Editing a minibinder against a DUF1569 domain-containing protein

The target is a DUF1569 domain-containing protein from Bacteroidota, possibly a single domain of it, with the sequence: MIKTILDPKLRDETIQRVQQLKSNLIPIWGTMNAYQMLKHCRLFEAWIHGIGEWDYSSSRSTPLQAAEALANITSDDTPLMLFAPSSEILIVTDTEGDFETEKNTWIDYLKRYKSYSNPAFVHDFFGKMTKEQIGILAYKHTDHHLRQFGV

The starting binder is: RRRRLRYRRLLEELELEFRRLLREYREKKKRLRRRFRDPDNSADGDGNDDDDDVPRDPLDRLFAIFIDGYIEFQKEYRELYRELKRERRRRR

A model of the two together, with the target as the first chain:
């Protein structure tokens, strides 16, 4: 079985990993500090869930590129590459802010996967995705950033 | 044991190569955006409604090249990761 955030057991495990984050953690790779990583992940989940105002009309890949890249991500449990690109709409430039609020909001959004519905969602890189593919991507994205900070 | 160290090293080298690709893409995009602030143009659209072979403006063409490279790195990364996992099982 490919790991997915739609699995309540893996979702609860993931939430427990998020709860371990502290503002003074140093990344093992990449340039984001712990606050920036939290906000990036909260924005990623807001985007996936459709919380806030998002423009899903701007796909930056052809249908063939999107399908191939998506298949590569969703075909097995291979983790995301270190240094995987982030969508430009999710780049965080703030260097500090309310760490606990971002963490608690991210946890709330992860809990919302128990009843996920956003049929309008289109990933700007992978294109249109099934619910199952979204669950796989969200798990890998969250796992990637948690490993980035050693949790 | 030597093959496992090779696969781990190859994964690290592939990640560094991808980091270079991403940096090159970002620098080229930055240069193109400076030129297109002063907007003149592009103009060569011919009205195709299903045109997935030739990107219409230079930023879209640059992104298409980057995506082709990213897809190839994904494939190589998955193959090496699978080999690393197989070598870890053989240790048992």
């Amino acid at each position: 079985m490919i790991k997915t955030i739609l699995d309540p057991k893996l979702r609860d495990e993931t939430i427990q990993r998020v709860q371990q984050l502290k503002s003074n953690l140093i990344p093992i790779w990449g340039t984001m500090n712990a606050y920036q990583m939290l906000k990036h992940c909260r924005l990623f989940e807001a985007w996936i869930h459709g919380i806030g105002e998002w423009d899903y009309s701007s796909s930056r890949s052809t249908p063939l590129q999107a399908a191939e890249a998506l298949a590569n991500i969703t075909s097995d449990d291979t983790p995301l590459m270190l240094f995987a690109p982030s969508s430009e709409i999710l780049i965080v430039t703030d260097t500090e802010g309310d760490f606990e609020t971002e963490k608690n909001t991210w946890i709330d959004y992860l809990k919302r996967y128990k009843s996920y519905s956003n049929p309008a969602f289109v990933h700007d890189f992978f294109g249109k995705m099934t619910k199952e593919q979204i669950g796989i991507l969200a798990y890998k994205h969250t796992d990637h950033h948690l490993r980035q900070f050693g949790v | 044991r030597r093959r496992r160290l090779r696969y781990r090293r190859l994964l690290e080298e592939l990640e560094l190569e991808f980091r270079r690709l991403l940096r090159e893409y970002r620098e080229k995009k930055k240069r193109l955006r400076r030129r297109f602030r002063d907007p003149d143009n592009s103009a060569d659209g011919d009205g195709n409604d299903d045109d997935d072979d030739v990107p219409r403006d230079p930023l879209d063409r640059l992104f298409a090249i980057f995506i082709d490279g990213y897809i190839e790195f994904q494939k190589e990364y998955r193959e090496l990761y699978r080999e690393l996992k197989r070598e870890r099982r053989r240790r048992r």

All structures and effects described here come from computation, not from experiment.

1. A64H, in the binder's second helix, makes the modelled interaction stronger. Alanine offered only a backbone hydrogen bond to target Q65. Histidine keeps it, lies against target T62 and Q65, and hydrogen-bonds to the backbone of target R60, while binder F66 picks up target F125. A polar ring seems well suited to this polar edge of the site, and the edit is kept.

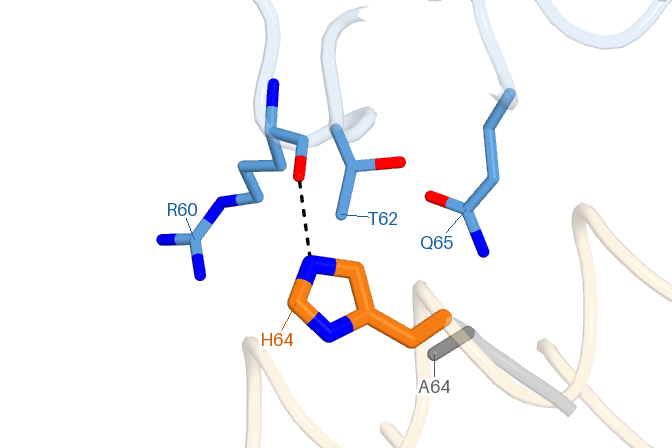
A64H beside target R60, T62 and Q65, with the old side chain gray, the new one orange and target residues blue. Dashes in these pictures mark polar contacts in a single prediction; the text goes by what most predictions agree on, which may be fewer bonds.

2. With I67L and D68P, both in the second helix, the modelled interface deteriorates sharply. Leucine retains isoleucine's contacts with target Q65 and F125, but proline loses the aspartate's hydrogen bond to Q65, and binder H64 loses its hydrogen bonds too. Proline, lacking an amide hydrogen, probably distorts the helix, although the edits are not separated. Both are dropped.

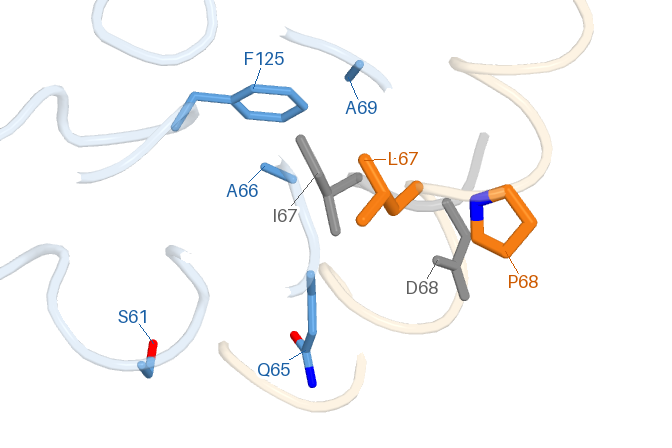
I67L and D68P with target S61, Q65, A66, A69 and F125.

3. The predicted effect of D60Y, earlier in the same helix, is negative. The aspartate formed a salt bridge with target R60, whereas tyrosine merely grazes target T62. Binder F63 and F66 also lose contact with target S61 and F125, respectively. Trading a charge pair for a ring with little to rest on is the likely cost, and D60 stays.

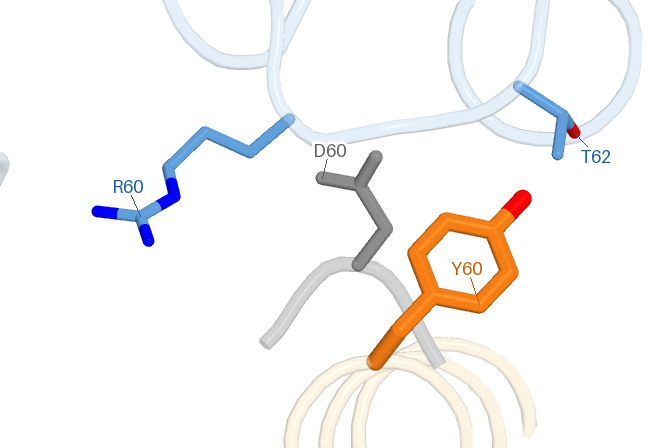
D60Y near target R60 and T62.

4. R26E in the first helix and Y77F in the second make the modelled interaction much weaker. The arginine hydrogen-bonded to target S87 and paired with target E88; glutamate does neither and may be repelled by E88. Phenylalanine still meets target T78 and M81, as tyrosine did. The charge reversal is the more obvious suspect, but the missing hydroxyl could also matter. Neither edit is kept.

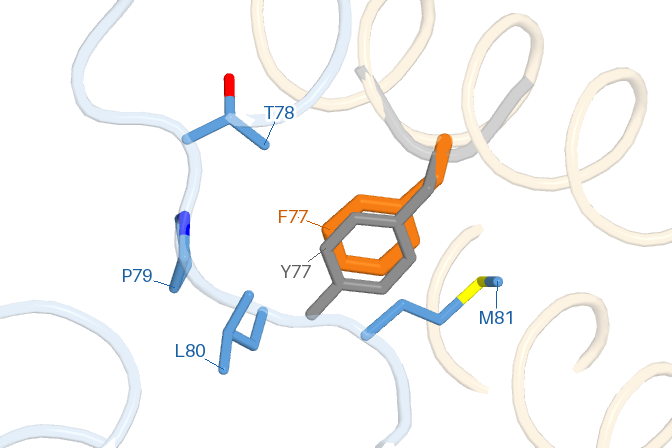
Y77F against target T78, P79, L80 and M81.

5. F66S, in the second helix, has a strongly negative predicted effect. The phenylalanine lay against target P85 and F125, and with serine the binder can no longer be placed reliably. A small polar side chain presumably leaves this hydrophobic patch uncovered and may also loosen the binder's own fold. F66 stays.

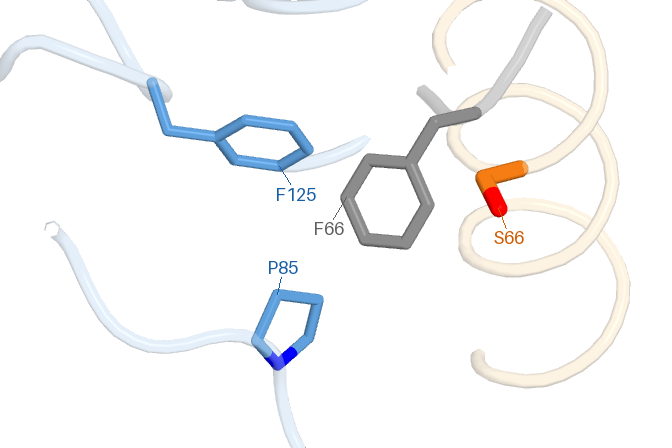
F66S with target P85 and F125.

6. The modelled interface improves with E15D in the first helix and Y81W in the second. Glutamate only touched target L82 in the best design so far; the shorter aspartate also hydrogen-bonds to its backbone and contacts target F83. Tryptophan covers target T78 and P79 as tyrosine did, with a broader ring, and binder Y70 gains target F125. Either edit could be responsible, and both are carried forward.

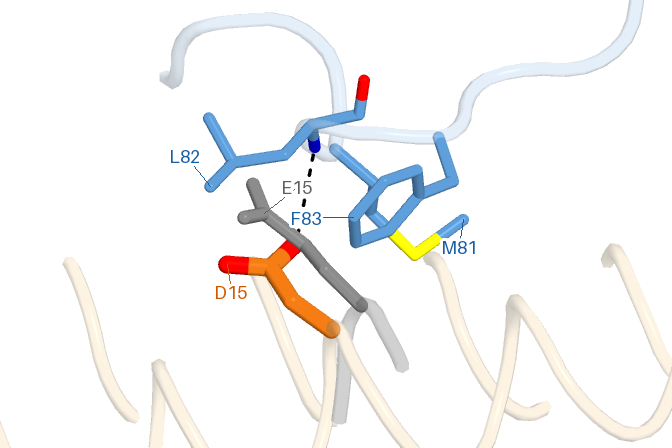
E15D beside target M81, L82 and F83.

7. R82K, late in the second helix, leaves the modelled interaction essentially unchanged. Arginine made a salt bridge to target D76, which lysine scarcely reaches. This peripheral pair apparently adds little, perhaps because water competes for both charges. With nothing gained, R82 remains.

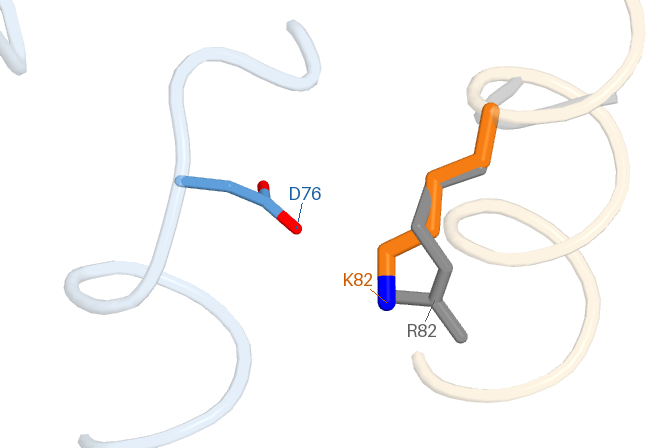
R82K near target D76.

8. When D51F in the binder's loop is combined with W81R, the modelled interaction gets weaker. The aspartate paired with target R60, though it also sat near the like charge of target E88; phenylalanine finds no lasting partner. Arginine still touches target T78 and P79, but may cover them less well than a flat ring. The salt bridge from binder D60 to target R60 also goes. The blame cannot be divided, and both edits are dropped.

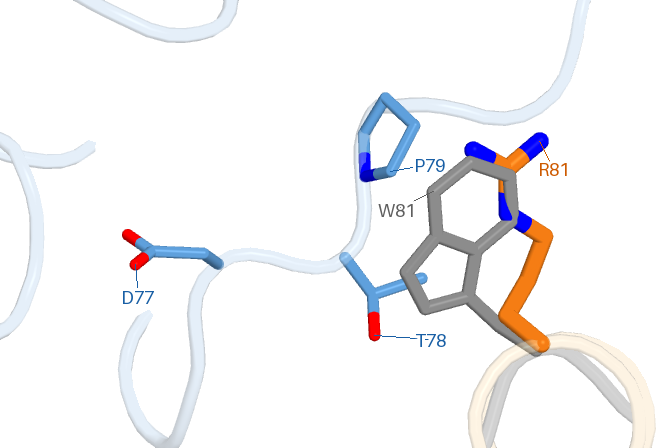
W81R with target D77, T78 and P79.

9. The predicted effect of R19K in the first helix and K85M in the second is neutral. Lysine leans on target F83 as arginine did, plausibly through its aliphatic stem. Methionine gives up the salt bridge to target D77, suggesting another dispensable charge pair at the rim. The best design so far stands.

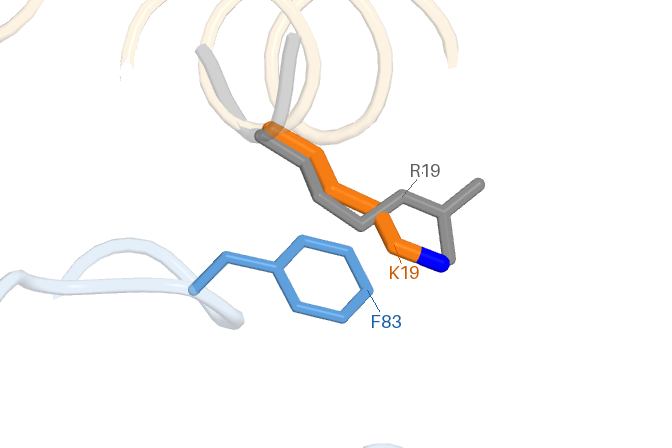
R19K against target F83.

10. F63H and R78K, both in the second helix, leave the modelled interface about as good as before. Histidine keeps the ring contacts with target R60, S61 and F125 and adds hydrogen bonding to S61. Lysine preserves the contacts with target N72 and T78 and the salt bridge to D76, now hydrogen-bonding to target S75 and the N72 backbone. The new bonds may simply offset small losses nearby, and neither edit is adopted.

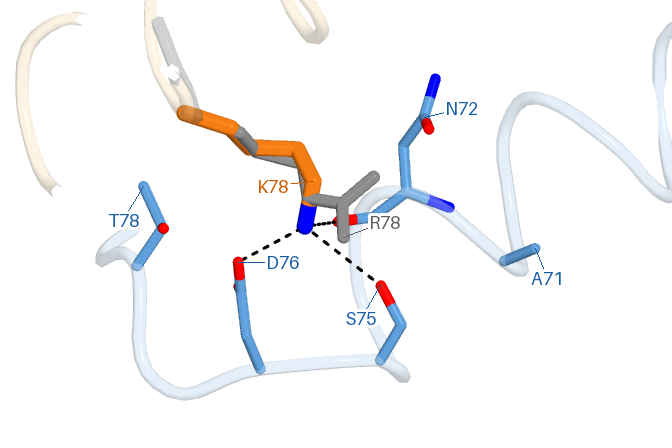
R78K among target A71, N72, S75, D76 and T78.

11. With K29H in the first helix and Y77Q in the second, the modelled interaction becomes far weaker. The lysine paired with target E88 and the tyrosine rested on target T78 and M81; the variant has no dependable binding mode. Histidine is mostly uncharged and glutamine lacks an aromatic face, so either loss could explain it. Both edits are discarded.

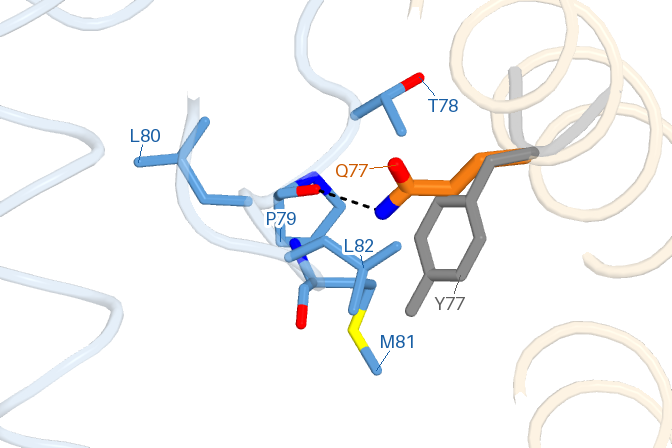
Y77Q beside the target loop from T78 to L82.

12. D51S, in the loop, has no appreciable predicted effect. Serine makes no stable contact, so the attraction to target R60 and the repulsion from target E88 both disappear. They may roughly cancel, or this loop position may matter little. D51 is retained.

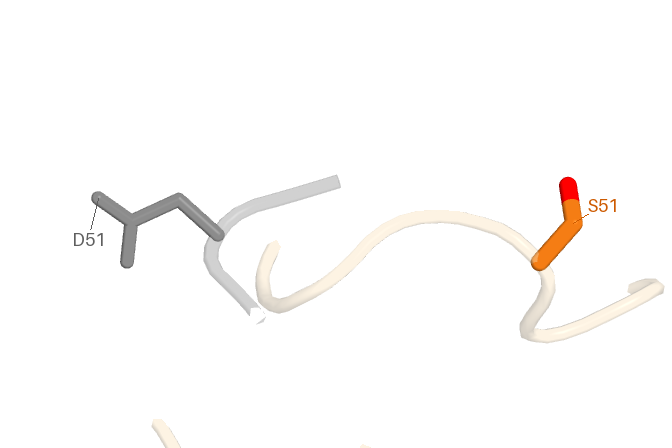
D51S, with the old binder laid onto the new pose and no target residue close enough to be drawn.

13. The modelled interface deteriorates severely with F66M and I67E, neighbours in the second helix. The original side chains both touched target F125, with F66 also on target P85 and I67 on target Q65. The variant yields no trustworthy complex. Burying a carboxylate beside F125 would be costly, and methionine may be a poor substitute for the ring. Neither edit is kept.

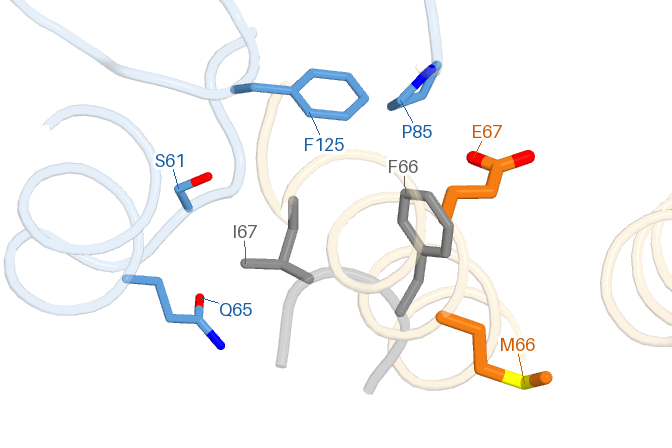
I67E and F66M with target S61, Q65, P85 and F125, the variant laid onto the earlier design's pose.

14. Reverting the first helix with D15E while making D51T in the loop has a negative predicted effect. Glutamate still touches target L82 but loses the hydrogen bond to its backbone and the contact with target F83. Threonine, like serine before it, has no lasting target partner. Since serine was tolerated there, the longer acid at position 15 is the likelier cause, though not an isolated one. Both edits are dropped.

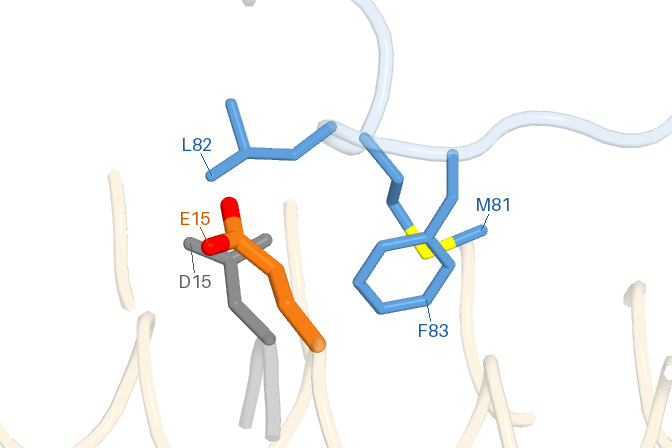
D15E next to target M81, L82 and F83.

15. I71A and W81Q, both in the second helix, greatly weaken the modelled interaction. Isoleucine sat against Q65, E68 and A69 on a target helix, and tryptophan covered target T78 and P79. With smaller side chains at both places, the binder's position becomes uncertain, probably because too much nonpolar surface is gone. I71 and W81 remain.

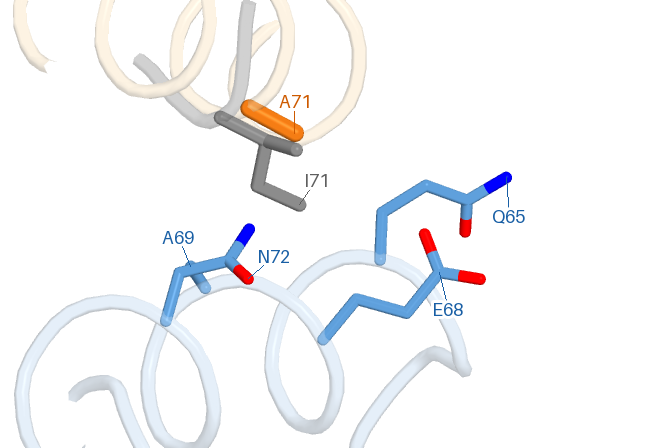
I71A facing target Q65, E68, A69 and N72.

16. With R1N at the binder's N-terminus and I67F in the second helix, the modelled interaction gets stronger. Neither residue at position 1 engages the target. Phenylalanine keeps isoleucine's contacts with target Q65 and F125 and extends to S61, A69 and F126. Binder Y25 and W81 gain hydrogen bonds to target R60 and D77, respectively, while binder D60 loses its salt bridge. Better filling of the space by the ring is the natural reading, though it is not tested alone. Both edits are kept.

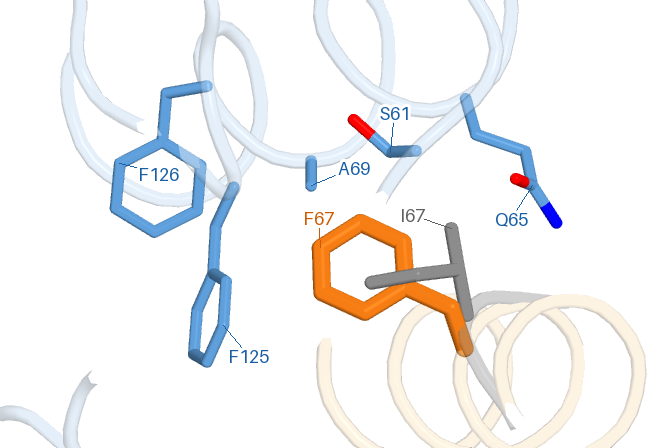
I67F among target S61, Q65, A69, F125 and F126.

17. Y70F, in the second helix, makes no real difference to the modelled interface. Both rings lie against target M81 and P85, so the hydroxyl appears unnecessary for this hydrophobic contact. Y70 stays.

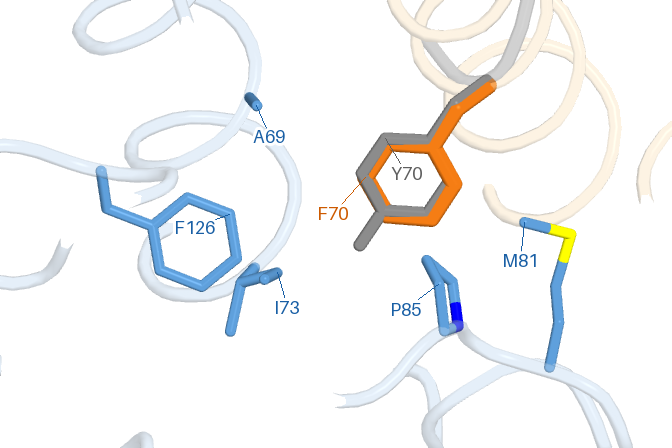
Y70F with target A69, I73, M81, P85 and F126.

The best design overall is variant 16, which carries R1N, E15D, A64H, I67F and Y81W. Its modelled interface is confidently placed and much improved over the start. Its sequence is: NRRRLRYRRLLEELDLEFRRLLREYREKKKRLRRRFRDPDNSADGDGNDDDDDVPRDPLDRLFHIFFDGYIEFQKEYRELWRELKRERRRRR

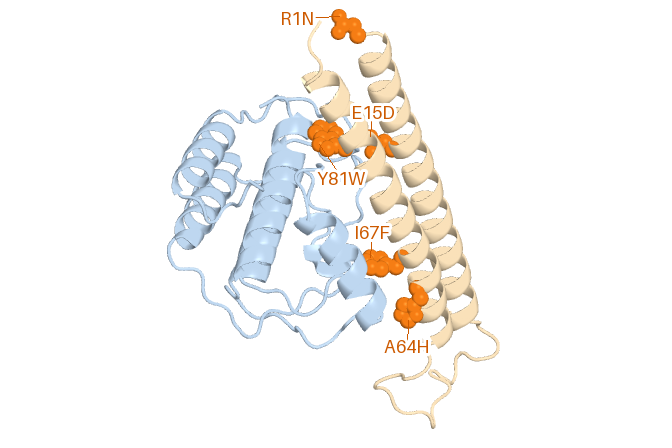
The final complex, with the target pale blue, the binder pale orange and the side chains that differ from the start as orange spheres.

For this target, the predictions favor a hydrophobic, largely aromatic face on the binder's second helix. Binder F66 and a ring at 70 cover target P85, F67 reaches target F125 and F126, and I71 lies along the target helix at Q65 to A69. Binder Y77 and W81 follow the target loop from T78 to M81, with F18, never edited, adding cover from the first helix.

Around that core, the predictions favor well-placed polar groups: histidine at binder position 64 for the target R60 backbone, and probably the short aspartate at 15 for the L82 backbone. Binder D68 is best left facing target Q65, and R26 and K29 near target E88, although these were only changed alongside other edits. There is apparent latitude at binder positions 19, 63, 78, 82 and 85, and for serine at 51.

The models argue against serine at binder position 66 and tyrosine at 60. On the evidence of paired edits, they also discourage proline within the second helix, an acid at 67 or facing target E88, and smaller or more polar replacements at 71, 77 and 81.